Engineer: The surface this minibinder covers is a patch of strands and neighbouring loops on 5-hydroxyisourate hydrolase from Pleosporomycetidae.

The target is MSTTETKPPITCHVLDTTVGRPAPSIPVLLTLHNPPPSLSSNPLTFSAQTNSDGRVTSWTPTSPFSASSVENVFQSEEGGEQMWSLRFDTEGYFGGRGVDTFFPEVEVRFRIKECQRGLRGGRREHFHVPVLLGPFGYTTYRGS

The starting binder is MKYRYEVTITFENGTQLVIPMVSERPPEDIIKVEDNKTYLKFHSPDSDEPEPFDHAPKGTVRRLN

Predicted complex (target, then binder):
């Protein structure tokens, strides 16, 4: 085995822009809104919390009856474009620091094209979603 | 002392994000340029070493105060 670690195809990171530090312990819900019918007739959800570095690097399915991992559904050969979202439960983070915030949560919706999942001769891509979080404004973009 | 920064990230298509940031750290601890890539940095509460937060194709930082 090499020293390279395998990571899920979707990761995120939260930085508090008021102090230039990571935002730890934020619950995050990852949703695949249009799963292949063979895997589920309903959206699939995965949960995590940001760690001490403000990162999510692994996901847990929210249903104990689903064997589907993020990797398995990301690599599904069925279906085309996938519609995903990340929901960051940020109210507790600012509340615990005595900071008022306009946002009870932050949600980022994005799409992943079939060719970006390594299908049909395409190159598999990694999707990193940083959130530069402030109490009255935030910025997100596709990172690396 | 807290410094006020403006961080500009420029993507390959010329699109820019301009992000305000407050930090006690000097500008060299806000971004790092390595191999023609720019990394936003942060300091974990458990470490004195700045850690890369994320990288962008090109970035700059400007101190406002």
């Amino acid at each position: 085995m090499s020293t390279t670690e395998t990571k899920p195809p979707i990761t995120c990171h939260v930085l508090d822009t008021t102090v230039g530090r990571p935002a730890p312990s934020i619950p995050v819900l990852l949703t695949l809104h249009n799963p292949p019918p063979s895997l589920s007739s309903n959206p699939l959800t995965f949960s995590a919390q940001t760690n001490s570095d403000g990162r999510v690097t692994s996901w847990t399915p929210t249903s104990p009856f689903s064997a589907s991992s993020v990797e398995n559904v990301f690599q599904s050969e069925e279906g085309g474009e996938q519609m995903w979202s990340l929901r960051f439960d940020t109210e507790g983070y600012f509340g615990g620091r005595g900071v008022d915030t306009f946002f009870p949560e932050v949600e980022v919706r994005f799409r992943i094209k079939e060719c970006q999942r390594g299908l049909r001769g395409g190159r598999r891509e990694h999707f990193h979603v940083p959130v530069l979080l402030g109490p009255f404004g935030y910025t997100t973009y596709r990172g690396s | 002392m807290k410094y006020r920064y403006e961080v500009t990230i420029t993507f390959e298509n010329g699109t820019q994000l301009v992000i305000p940031m407050v930090s006690e750290r000097p500008p060299e601890d806000i971004i790092k340029v390595e191999d023609n890539k720019t990394y936003l940095k942060f300091h974990s509460p458990d470490s004195d070493e700045p850690e890369p937060f994320d990288h962008a194709p090109k970035g700059t930082v400007r101190r406002l105060n």

Analyst: Binder strand 2 pairs with the target's T17–G20 loop, strand 4 covers target L15 and L132, and strand 5 reaches target R55 and P130. Every structure and outcome here is computed, not measured. Each round modifies the incumbent, the best binder so far.

Engineer: Briefly: P20E+F42I+H43M and binding?

Analyst: Impairs it, by prediction. F42 on strand 4 lies against target H13, L15, P22 and D53, while P20 and H43 only graze the target. The variant cannot be placed reliably. Losing the broad aromatic ring is a plausible cause, though not isolated.

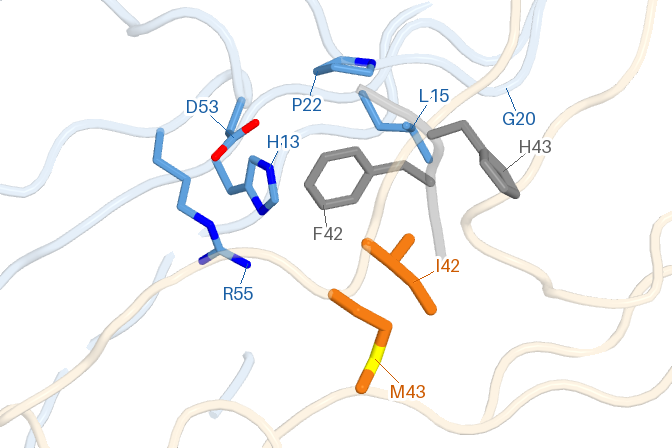
F42I+H43M overlaid on the earlier pose near target H13, L15 and P22, with old side chains gray, new ones orange and target residues blue. Only one of the repeated predictions is pictured each time, with dashes for its possible hydrogen bonds; the text counts only contacts that most of the models share.

Engineer: So if I introduce L17K+S23R, does binding go down?

Analyst: Yes, it is predicted to drop. On strand 2, L17 rests against target T139 and Y141, and S23 brushes target V19. No dependable pose emerges, perhaps because positive charges suit these uncharged neighbours poorly.

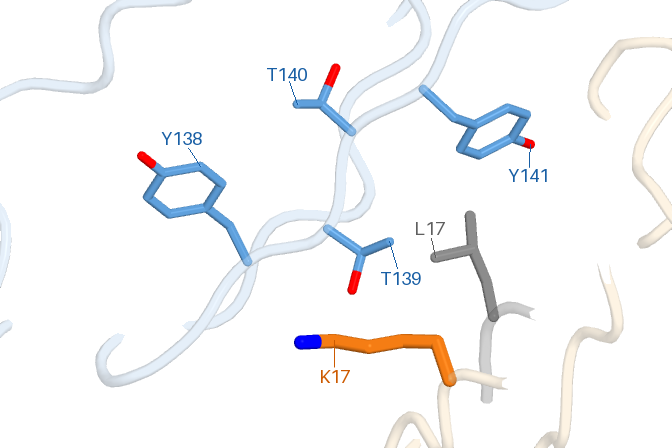
L17K beside target T139 and Y141.

Engineer: Which direction does affinity move with H43D+S44G?

Analyst: Upward, in the prediction, giving a new incumbent. H43 on strand 4 hardly meets the target, whereas D43 hydrogen-bonds backbone to backbone with target G20 and lies against R21. Loop residue 44 gives up its hydrogen bond to target D53, and the pose shifts. Glycine's flexibility may permit the new pairing, but the substitutions come together.

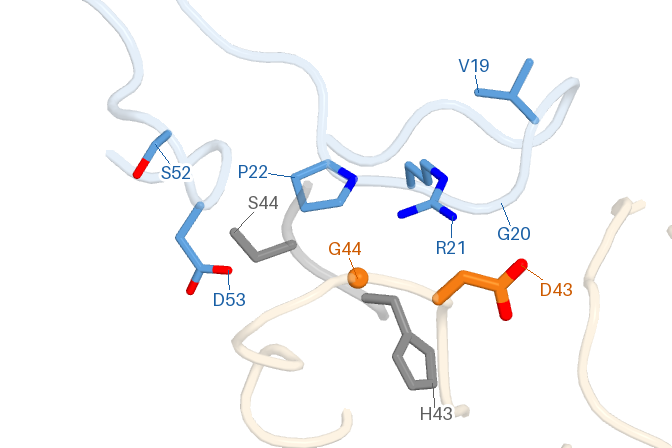
H43D+S44G near target G20, R21 and D53.

Engineer: Briefly: L40V+E51K and binding?

Analyst: Impairs it severely, the prediction says, leaving no trustworthy pose. L40 on strand 4 only skims target L132. E51 on strand 5 hydrogen-bonds to target H13 and H128 and forms a salt bridge with R55, which lysine could instead repel.

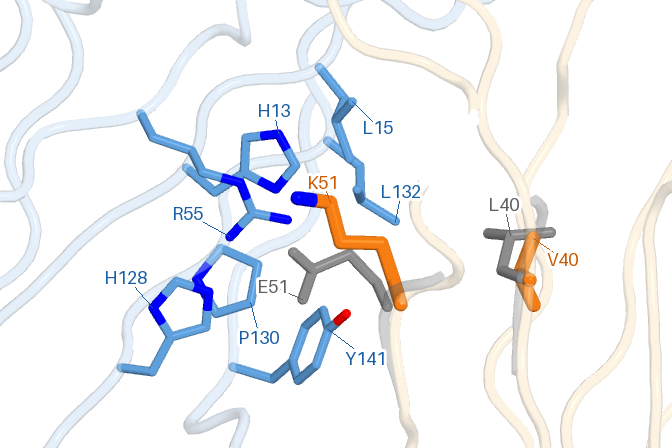
L40V+E51K overlaid on the earlier pose near target H13, R55 and L132.

Engineer: So if I introduce L40V+F53L, does binding go down?

Analyst: Yes, modelled binding drops. V40 loses touch with target L132. L53 on strand 5 still meets target Y141, but without phenylalanine's aromatic face. Either trimming could be responsible.

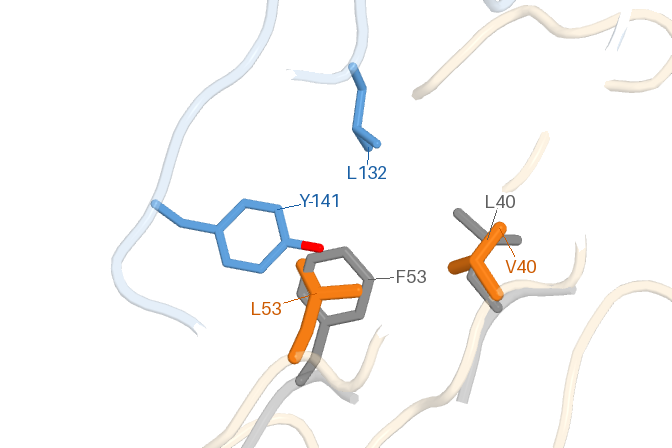
L40V+F53L beside target L132 and Y141.

Engineer: Which direction does affinity move with P50E+E51T?

Analyst: Sharply upward, as computed, and this becomes the incumbent. On strand 5, position 50 goes from no steady contact to brushing target H13 and R55. T51 trades glutamate's contacts for packing against target L15 and a hydrogen bond to Y141. Threonine's methyl and hydroxyl seem suited to that mixed surface, though removing proline may also help the strand.

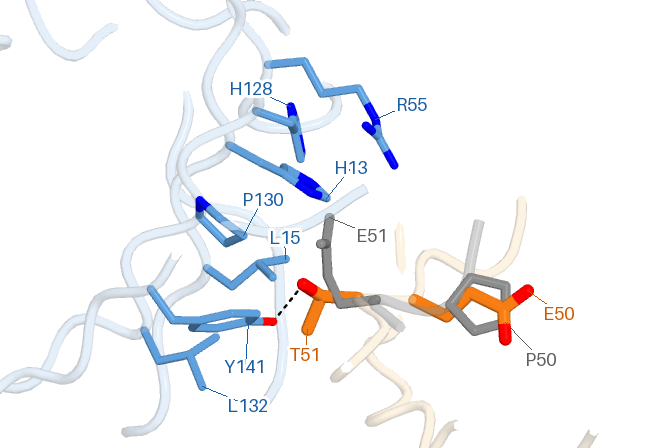
P50E+E51T among target H13, L15, R55 and Y141.

Engineer: Briefly: P52N+F53M and binding?

Analyst: Impairs it, as modelled. P52 on strand 5 has a backbone hydrogen bond to target Y141, whereas N52 bonds to target S144. M53 still touches Y141. Replacing two rigid residues with flexible ones may loosen this segment.

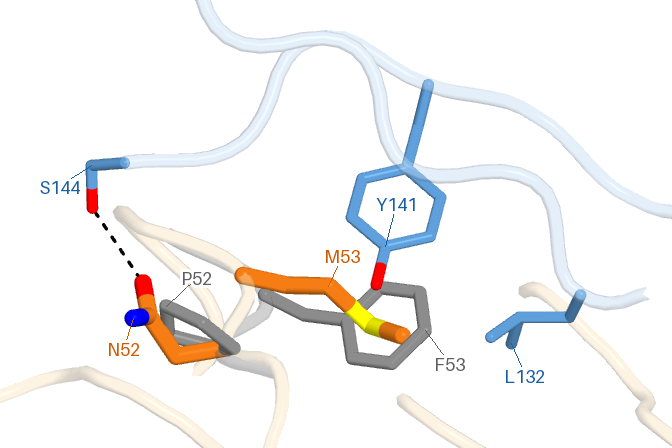
P52N+F53M near target Y141 and S144.

Engineer: So if I introduce E50H+F53M, does binding go down?

Analyst: Yes, predicted binding drops steeply. H50 only grazes target R55, without glutamate's complementary charge, and M53 again meets Y141. Binder F42, P45 and E49 lose packing against target R21, S52 and P22, respectively. F53M features in both setbacks, but never alone.

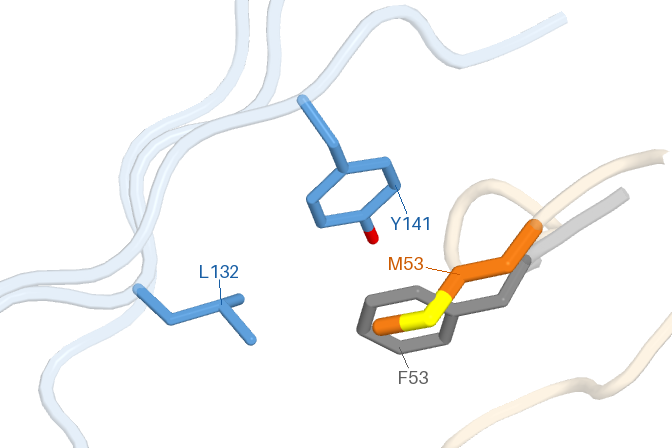
F53M beside target L132 and Y141.

Engineer: Which direction does affinity move with I19L+V22I+F42I?

Analyst: Far downward, by prediction, with no reliable placement. On strand 2, I19 touches target L132, and V22 pairs with the backbone of target T17 and G20. F42 now spans target L15, T17, G20, R21 and L132. All three substitutions stay hydrophobic, so shape probably matters.

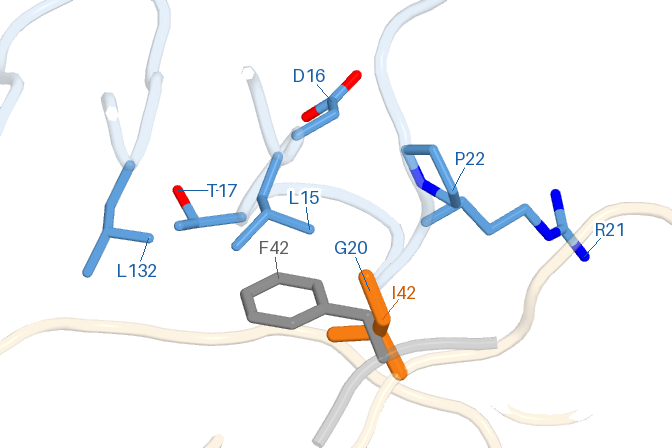
F42I among target L15, T17, G20, R21 and L132.

Engineer: Briefly: I19Y+P45A+E50D and binding?

Analyst: Impairs it greatly, in the model. Y19 still touches target L132, and loop residue 45 moves from target S52 to P22. D50 gains a salt bridge with target R55 and hydrogen bonds to H128 and S144. Binder T51 leaves target L15 and E49 leaves P22 and D53, so the new polar contacts may cost more useful packing.

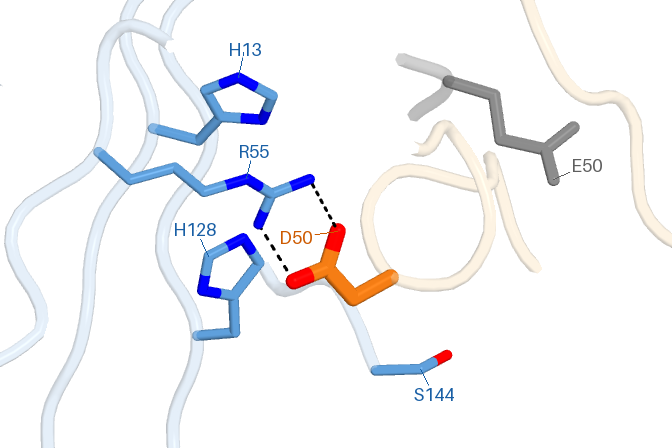
E50D near target R55, H128 and S144, with the old binder overlaid on the new pose.

Engineer: So if I introduce M21T+E24Q, does binding go down?

Analyst: Yes, it is expected to drop. M21 on strand 2 only grazes target T17, while T21 hydrogen-bonds to its backbone. But neutral Q24 loses the salt bridge that loop residue E24 makes with target R21, which may outweigh that gain.

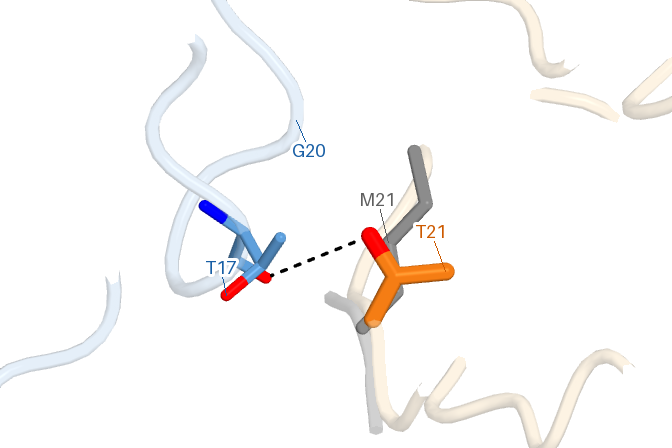
M21T beside target T17 and G20.

Engineer: Which direction does affinity move with V22A+E49R?

Analyst: Downward, as computed. A22 keeps valine's backbone bonds and contact with target T18. On strand 5, R49 swaps a salt bridge with target R55 for one with D53, and leaves P22. Binder E24 also loses target R21, and F42 loses T17 and G20, suggesting a disturbance that spreads.

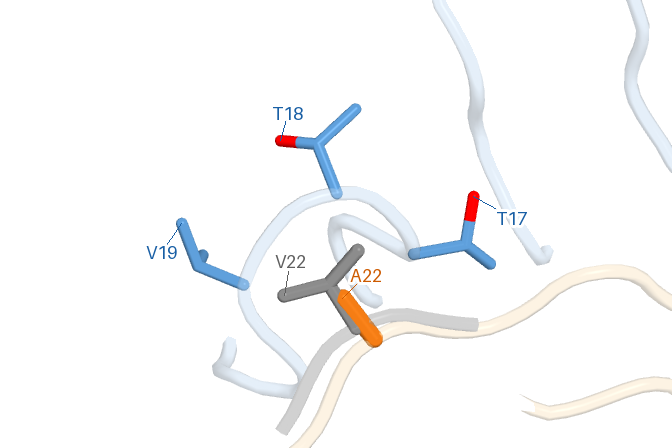
V22A beside target T17, T18 and V19.

Engineer: Briefly: L17Y+E50Y and binding?

Analyst: No appreciable predicted effect, so the incumbent stays. Y17 lies against target T139 and Y141, where leucine now only skims T139. Y50 brushes target H13 and R55 as glutamate does. Position 50 apparently need not be acidic, unless the substitutions offset each other.

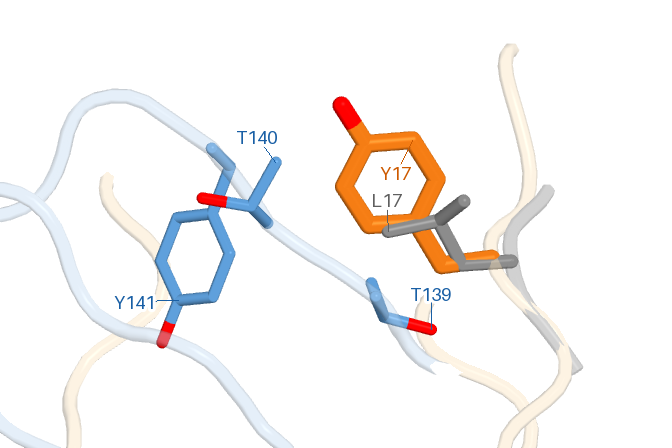
L17Y beside target T139 and Y141.

Engineer: So if I introduce E24D+F42R, does binding go down?

Analyst: Yes, modelled binding plunges, and no credible pose remains. Aspartate shortens the reach toward target R21, while arginine puts charge where F42 covers target L15 and L132. Either could hurt.

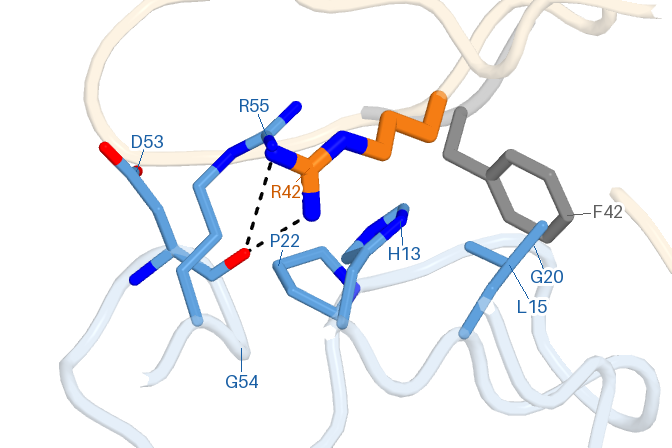
F42R near target H13, L15 and P22.

Engineer: Which direction does affinity move with K41I+E49A+K58E?

Analyst: Upward, by prediction, so all three are carried forward. A49 keeps contact with target P22, shedding both the R55 salt bridge and a like-charge encounter with target D53. That relief may help, although R49 also removes the repulsion and its variant fares worse. Positions 41 and 58, on strands 4 and 6, make no steady target contact before or after, so contacts cannot explain any contribution from them.

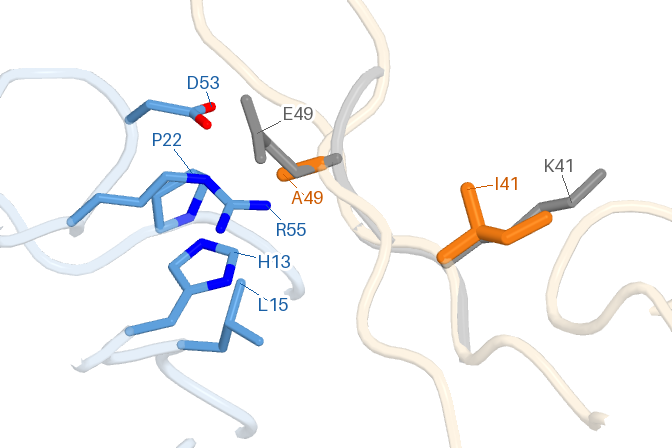
E49A+K41I with target P22, D53 and R55.

Engineer: Briefly: L40D+F53W and binding?

Analyst: Impairs it heavily, the model predicts, with no convincing placement. Aspartate brings charge near hydrophobic target L132, and tryptophan may be too bulky where F53 meets target Y141.

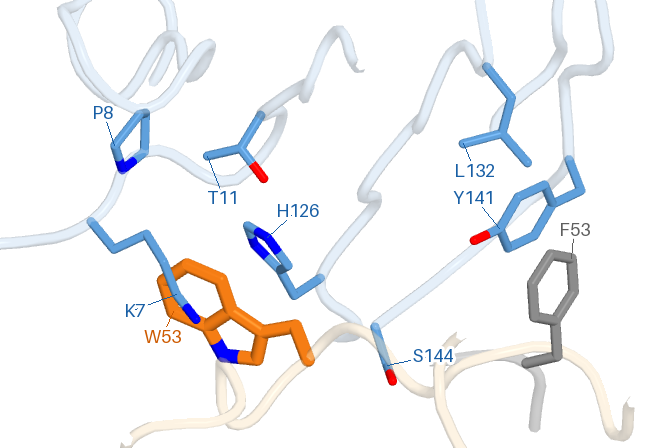
F53W overlaid on the earlier pose near target L132, Y141 and S144.

Engineer: Which design comes out best?

Analyst: The one carrying K41I+H43D+S44G+E49A+P50E+E51T+K58E. Its predicted binding is far better than the start's, and its modelled interface is confident.

Its sequence is MKYRYEVTITFENGTQLVIPMVSERPPEDIIKVEDNKTYLIFDGPDSDAETPFDHAPEGTVRRLN

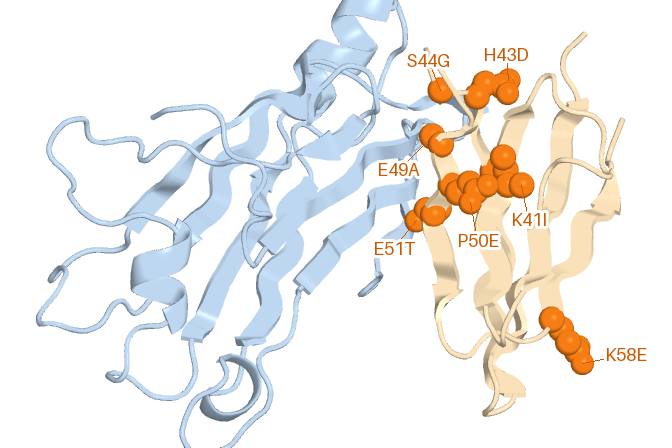
The final complex, with the target pale blue, the binder pale orange and side chains that differ from the start as orange spheres.

Engineer: What does this target want from a binder?

Analyst: The predictions favor backbone pairing with its T17–G20 loop, through binder V22 and D43, with glycine following at 44. They favor phenylalanine at 42 over target L15 and L132, isoleucine at 19 against L132, and glutamate at 24 reaching target R21. Along strand 5, they favor a small residue at 49 against target P22, then T51, P52 and F53 engaging target Y141, with D54 hydrogen-bonding to target S144.

They argue against replacing F42 or F53, shortening or charging L40, placing positive charge at 17 or 51, and adding polar contacts at the expense of packing. Since substitutions always come in groups, each single-position preference remains an inference.